Interviewer: What is the target, and where is its site?

Designer: It is single-stranded DNA-binding protein from Enterobacteriaceae. The site is a face of beta strands with neighbouring helices and loops. Every structure and binding effect here is computed, not measured.

Interviewer: The target sequence is: MAKGINRVTLVGYLGQEPKIFREAEIAVAKLSLATSEEWTDKLTGEEKKQTEWHHVTLFGKLADVAEKFLHTGSLIFVEGQLQTHRWKDQSDIERYTTEIVVKHGGTMQMLGQATGTQSELLASSPIDFDEDA

The starting nanobody is: QVQLQESGGGLVQPGGSLRLSCAASGRTSNFLLMSWFRQAPGKEREFVAVARWSGDFAFYADSVQGRFTVSRDDAKNTVYLQMNSLKPEDTAVYYCAILRTLSSGGSYQYWGQGTQVTVSA

Folding the sequences together gives this model.
Amino acid sequence: MAKGINRVTLVGYLGQEPKIFREAEIAVAKLSLATSEEWTDKLTGEEKKQTEWHHVTLFGKLADVAEKFLHTGSLIFVEGQLQTHRWKDQSDIERYTTEIVVKHGGTMQMLGQATGTQSELLASSPIDFDEDA
Amino acid sequence: QVQLQESGGGLVQPGGSLRLSCAASGRTSNFLLMSWFRQAPGKEREFVAVARWSGDFAFYADSVQGRFTVSRDDAKNTVYLQMNSLKPEDTAVYYCAILRTLSSGGSYQYWGQGTQVTVSA
């Protein structure tokens, strides 16, 4: 029995190649997705830009699509839900990662590919996924 | 199942405006995403704009941001692309694409045949 609404919509560019995991019959793709926001600082008049990196997880057929067709710089639409999990790093420190998980009821849609300048920007700050996750 | 027909293209001078229409026919319920793409001669098809059918969400390619606007008329099952401040670089065949809900995902389900836009002095 679900209580509340947990839904995320993103459009952004992949920062690295999808990481594909396959066990038994289930494919999983983990994506590093960038979204950016720009504004003018009211106090200084300076233009500002902020990029947010998102962990996106795809399953099944969408993971197969990601493996075959998505690359660094791909532009995608994603609709999924937030899921936070706990893990320990190499120094045995507790860490939390929030992902956007695309399950039944969500989707991913390919929109295109970044051009030269955007590809250079995206390569500067990809996030890594925990290989055990 | 769904057929899309673009219209409204033509020849326009730089700085001018055009409004493209994409009329959907056939099984026209449960649309999720509506998008516009374009292809200039000798170039690959490129993304122009996407909007979620229900809601105010829209996203535009950098090259058209602030000049182009996507909208829809649910009663007419029609998607529009308002193109303002047109430049010669906007010359292309423009295609609309629609994804319905409960799609298996990954690629747009339905595409139009395209309409030519030419921007020249």

Numbering is sequential along each chain. Each candidate is compared with the reference, the best design so far. In the binder's CDR3, Ser107 grazes target Gln109 and Met110. Is S107Q predicted to strengthen binding?

Designer: Yes, stronger binding is predicted. Gln107 packs against target Met110, probably thanks to its longer reach, although binder Asp62 loses a hydrogen bond to target Gln118. This becomes the reference.

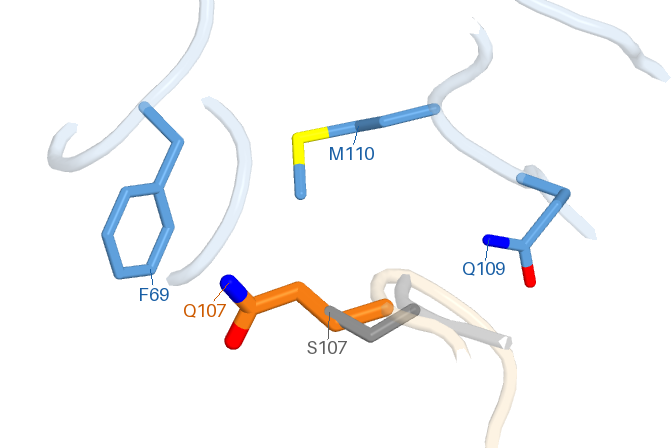
S107Q beside target Phe69, Gln109 and Met110, with the old side chain gray, the new one orange and target residues blue. Each close-up shows one of several predicted models, with close polar atoms joined by dashes; the text goes by what most predictions agree on, which may be fewer bonds.

Interviewer: Asn30 in CDR1 has no steady target contact. My colleague thinks N30G is predicted to bind more poorly. True?

Designer: No, predicted binding is comparable. Glycine makes no lasting contact either, so the reference stays.

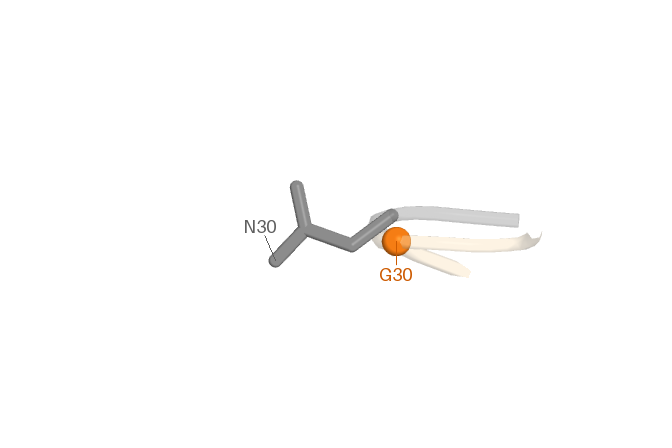
N30G, with no target residue near enough to draw.

Interviewer: Binder Leu33 rests on target Phe77 and Gln109, and Val50 on target Leu111. L33P with V50P: keep, cut or indifferent?

Designer: Cut; predicted binding is far worse, and no reliable binding mode emerges. Proline lacks a backbone NH and may distort the strands supporting this face, though either edit could be responsible.

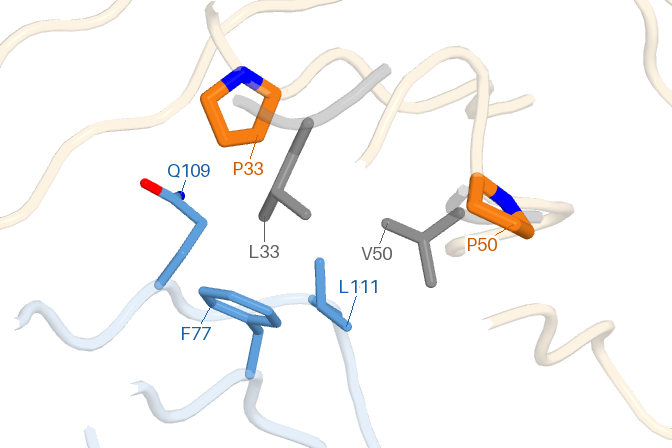
L33P and V50P laid onto the earlier pose, near target Phe77, Gln109 and Leu111.

Interviewer: Phe59 in CDR2 lies against target Val11 and Leu75. Would F59I be expected to raise or lower binding?

Designer: It is predicted to lower it sharply. The complex cannot be modelled with confidence. Isoleucine is hydrophobic too, so this patch seems to need the breadth of a ring.

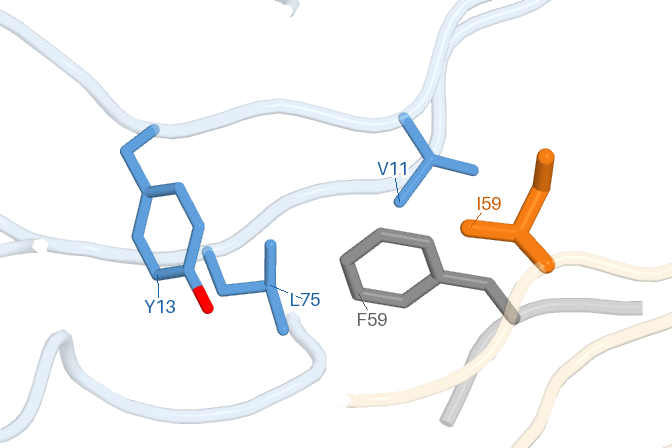
F59I near target Val11, Tyr13 and Leu75.

Interviewer: Binder Phe57 covers target Thr9, Val11 and Phe77, while Gly106 hydrogen-bonds through its backbone to target Met108, Gln109 and Met110. Predict the effect of F57N with G106L on complex formation.

Designer: It is predicted to be strongly disfavoured, with no dependable pose. Asparagine gives up an aromatic contact and leucine may crowd the paired backbones, but their effects cannot be separated.

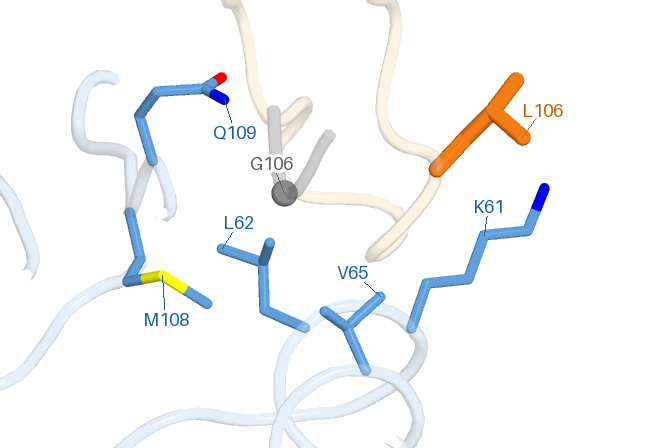
G106L laid onto the earlier pose, near target Leu62, Val65, Met108 and Gln109.

Interviewer: Binder Leu33 contacts target Phe77 and Gln109, and Tyr108 contacts target Gln109 and Leu111. Does L33Y with Y108W retain, exceed or fall short of the reference's predicted binding?

Designer: It falls short in the prediction. Tyr33 meets target Phe77 and Thr107 and hydrogen-bonds to Glu79, while Trp108 keeps the old partners. Despite gains in CDR3, binder Val50, Phe57 and Phe59 each lose a contact, so the added bulk may prop the surfaces apart.

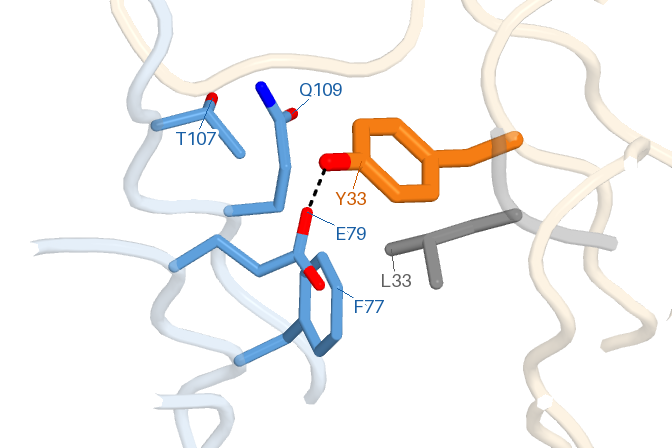
L33Y among target Phe77, Glu79, Thr107 and Gln109.

Interviewer: Binder Leu32 touches target Phe77, and Gln107 touches target Met110. Are L32K and Q107I expected to bring stronger binding?

Designer: Yes, by the prediction. The pose shifts, Lys32 packs and hydrogen-bonds with target Thr107, and Ile107 settles on target Phe69. Binder Arg27 also reaches target Asp132. Both replacements seem to suit their new neighbours, though neither earns sole credit. Both enter the reference.

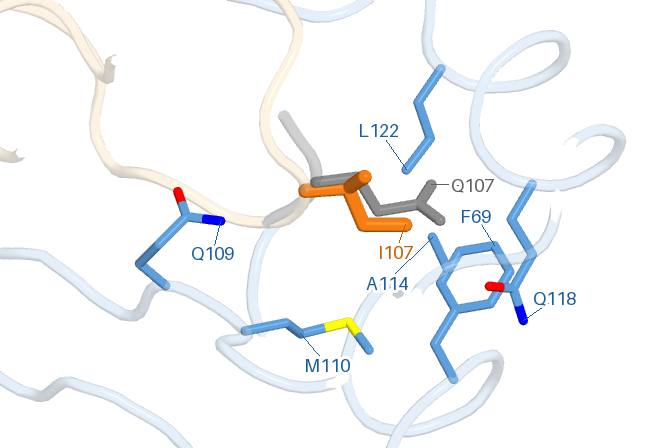
Q107I with the old binder laid onto the new pose, near target Phe69, Gln109 and Met110.

Interviewer: With binder Ile107 on target Phe69, my colleague predicts that I107F binds more poorly. Your opinion?

Designer: Modelled binding is comparable. The ring touches target Val65, Phe69 and Met110, but the pose moves and binder Arg27 leaves target Asp132. The patch apparently accepts either hydrophobic shape. Isoleucine stays.

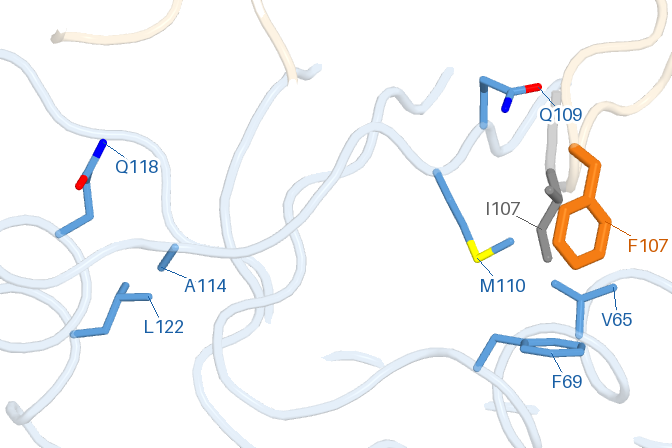
I107F near target Val65, Phe69 and Met110.

Interviewer: Binder Leu99 leans on target Gln109, and Arg100 skims target Glu131. What is your call on L99R with R100F?

Designer: Cut; predicted binding worsens. Arg99 hydrogen-bonds to target Thr107 and the Met108 backbone, while Phe100 finds no steady partner. In the shifted pose, binder Lys32 loses its bond to Thr107 and Tyr108 leaves target Gln109. The new bonds may simply displace useful contacts.

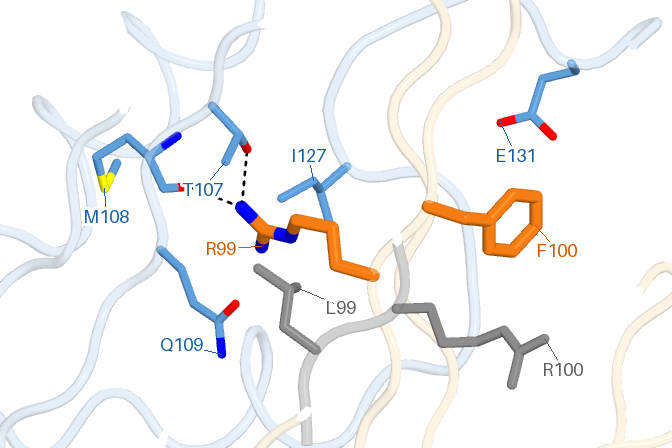
L99R and R100F near target Thr107, Met108, Gln109 and Glu131.

Interviewer: Binder Tyr108 sits against target Gln109 and Leu111. Would Y108F be expected to raise or lower binding?

Designer: Neither; predicted binding is about the same. Phe108 retains only the Leu111 contact, yet the hydroxyl appears dispensable. The reference keeps tyrosine.

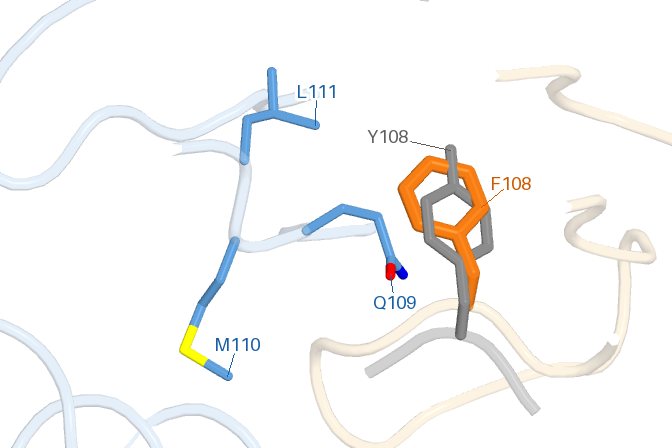
Y108F with the old binder laid onto the new pose, near target Gln109, Met110 and Leu111.

Interviewer: Binder Asn30 has no steady partner, while Arg52 hydrogen-bonds to target Thr9 and forms a salt bridge with Glu79. What do N30G and R52K do to complex formation?

Designer: They are predicted to favour it. Lys52 keeps the bridge and packs on target Phe77, and binder Ser104 gains contact with target Leu62. Gly30 remains unengaged and was neutral alone earlier, so the slimmer lysine is the likelier cause. Both edits are carried forward.

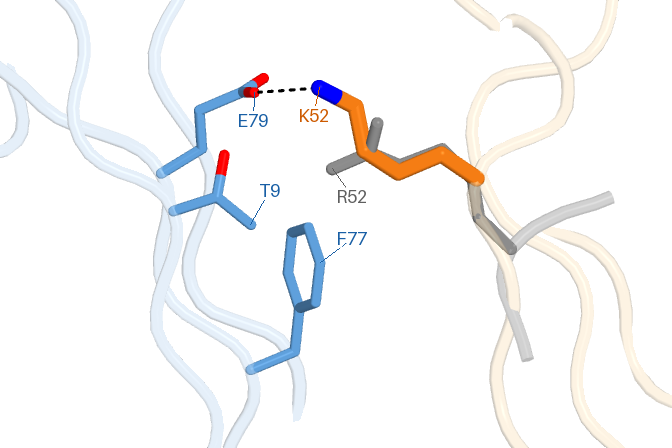
R52K beside target Thr9, Phe77 and Glu79.

Interviewer: Binder Ser35 brushes target Leu111, and Tyr108 now rests on target Gln109. Does S35V with Y108D retain, exceed or fall short of the reference's modelled binding?

Designer: It is computed to fall far short. Val35 still only brushes Leu111, and Asp108 has no stable contact. The binder shifts, Lys32 loses its bond to target Thr107, and Ser104 releases target Leu62 and Met108. Losing the ring is a plausible cause, though valine may contribute.

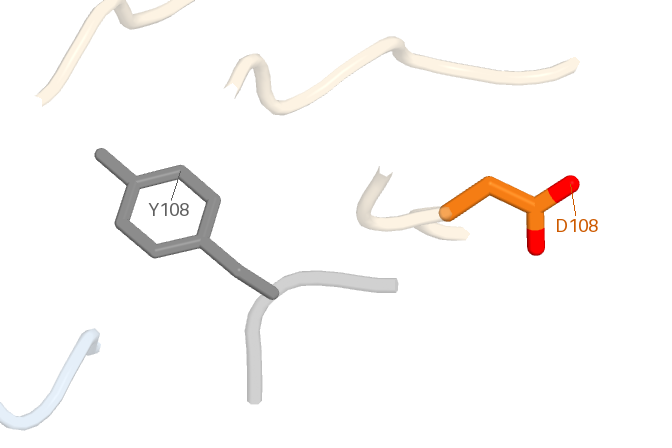
Y108D with the old binder laid onto the new pose and no target residue near enough to draw.

Interviewer: Is Y108R alone, replacing that ring on target Gln109, predicted to bring stronger binding?

Designer: No, predicted binding weakens greatly. Arg108 finds no steady partner, and the same Lys32 and Ser104 contacts vanish as the binder moves, although Lys32 gains a salt bridge to target Glu79. A flexible, charged chain seems a poor substitute for a flat ring.

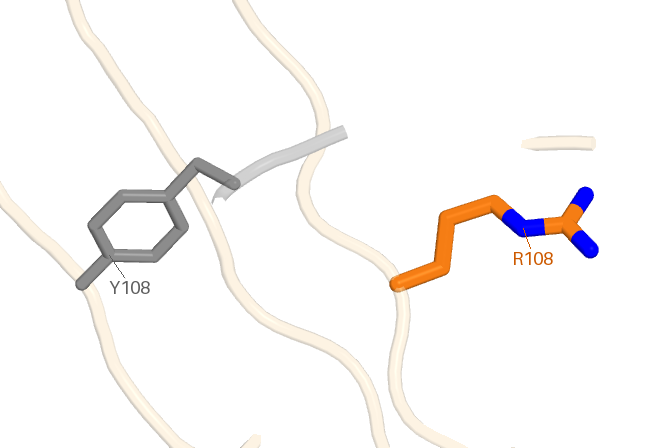
Y108R with the old binder laid onto the new pose and no target residue close enough to show.

Interviewer: Binder Ala58 makes no steady contact, and Phe59 touches target Val11. Is my colleague right that A58T with F59W is expected to bind more poorly?

Designer: No, the two designs are predicted to bind similarly. Thr58 stays unengaged, while Trp59 covers target Val11 and Leu75, consistent with an aromatic preference. Binder Arg27 gains a salt bridge to target Asp132, with no net benefit. The reference stands.

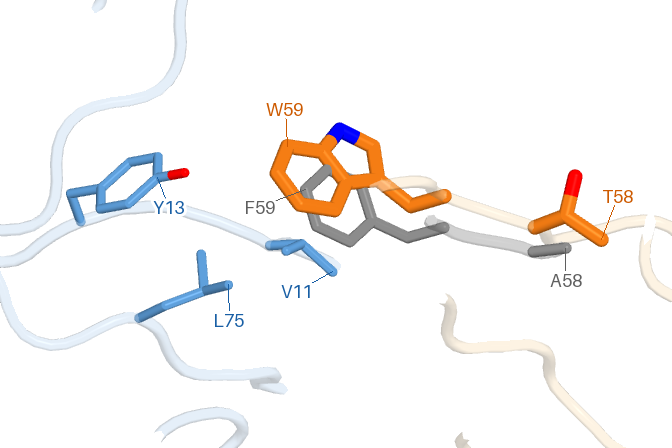
F59W and A58T near target Val11, Tyr13 and Leu75.

Interviewer: Binder Leu33 packs against target Phe77 and Gln109. Ser104 touches target Leu62 and pairs backbones with Met108. L33R with S104A: keep, cut or indifferent?

Designer: Cut; predicted binding drops steeply, leaving no trustworthy pose. Burying a charge against target Phe77 could be costly, but the alanine's share is unknown.

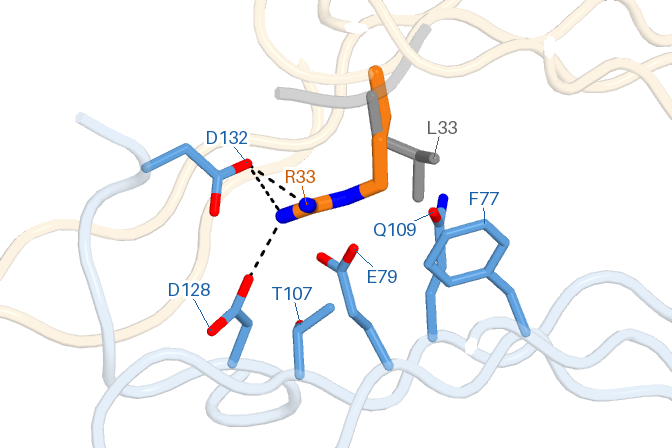
L33R near target Phe77, Glu79, Thr107 and Gln109.

Interviewer: The backbone of binder Gly106 bonds to target Met108, Gln109 and Met110. Would G106N be expected to raise or lower binding?

Designer: It is predicted to lower it greatly. The pose changes, and Asn106 trades those bonds for one to target Lys61. Binder Ser104 loses its pairing too. As with the leucine candidate, I infer that the close backbone approach leaves little room for a side chain.

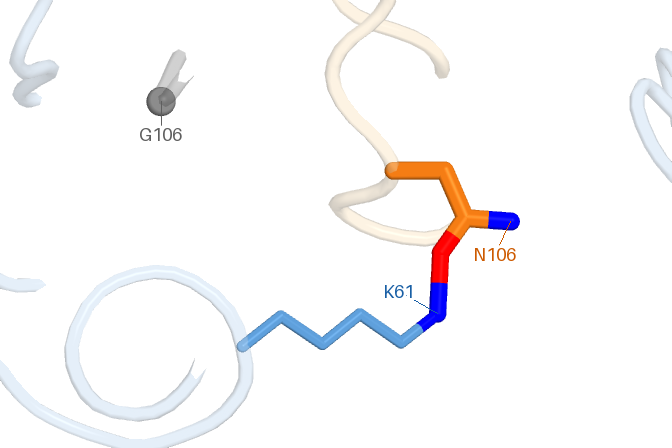
G106N with the old binder laid onto the new pose, beside target Lys61.

Interviewer: Predict how Y108L, at the binder's contact with target Gln109, affects complex formation.

Designer: It is predicted to be heavily disfavoured. Leu108 merely grazes target Ser125 and Asp128 in an altered pose, and the Lys32 and Ser104 contacts break again. Since phenylalanine was tolerated, aromatic shape seems to matter beyond hydrophobicity.

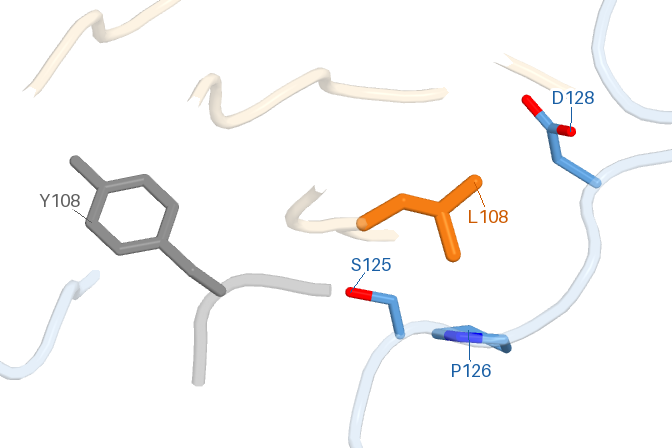
Y108L with the old binder laid onto the new pose, near target Ser125, Pro126 and Asp128.

Interviewer: Binder Leu99 lightly touches target Thr107 and Gln109, and Ser104 holds target Leu62 and the Met108 backbone. Does L99M with S104V retain, exceed or fall short of the reference's computed binding?

Designer: The prediction puts it far short. Met99 packs on target Gln109, but Val104 only skims target Phe129. The pose shifts, and binder Gly106 loses its bonds to target Met108 and Gln109. Branched valine may disturb the loop, though neither edit is isolated.

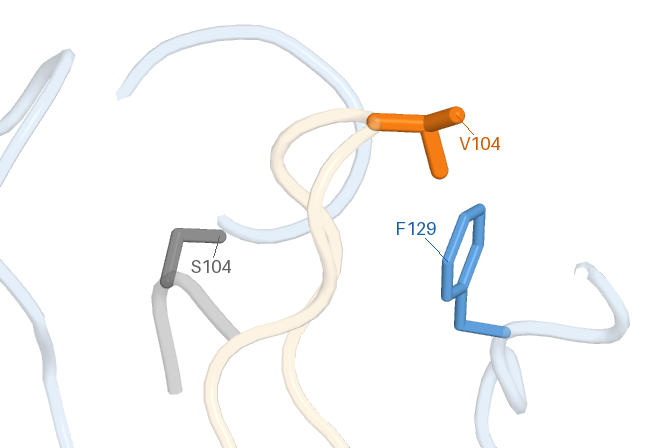
S104V with the old binder laid onto the new pose, near target Phe129.

Interviewer: Which design is best overall?

Designer: The one carrying N30G, L32K, R52K and S107I. It has a confidently modelled interface and is predicted to bind far better than the start. Its sequence is: QVQLQESGGGLVQPGGSLRLSCAASGRTSGFKLMSWFRQAPGKEREFVAVAKWSGDFAFYADSVQGRFTVSRDDAKNTVYLQMNSLKPEDTAVYYCAILRTLSSGGIYQYWGQGTQVTVSA

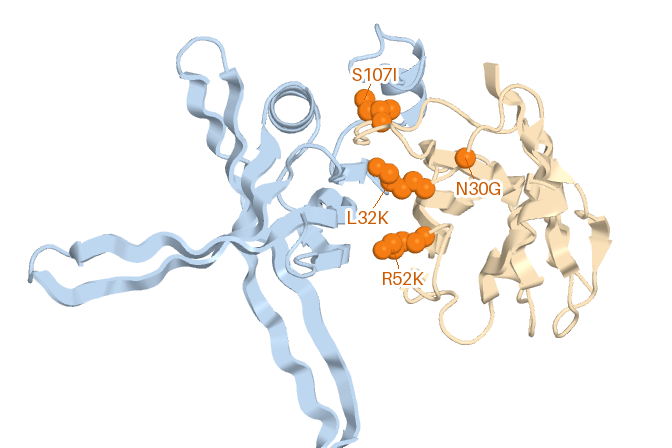
The final complex, with the target pale blue, the binder pale orange and side chains that differ from the start as orange spheres.

Interviewer: What does this target want from a binder?

Designer: The predictions favour a CDR3 that pairs its backbone with target Met108 through Met110, using Ser104 and Gly106. Next to these, they favour isoleucine or phenylalanine at binder position 107 against target Phe69, and tyrosine or phenylalanine at 108.

The target's Val11, Leu75, Phe77 and Leu111 take hydrophobic cover from binder Leu33, Phe37, Phe47, Val50, Phe57 and an aromatic at 59. At the polar rim, the best model pairs binder Lys52 with target Glu79, Lys32 with target Thr107, and Arg100 with target Asp132.

The predictions argue against adding a side chain at binder position 106 or removing the rings at 59 and 108. Paired edits also suggest avoiding proline, charge or extra bulk at 33. New hydrogen bonds do not appear to compensate for disturbed packing or lost backbone pairing.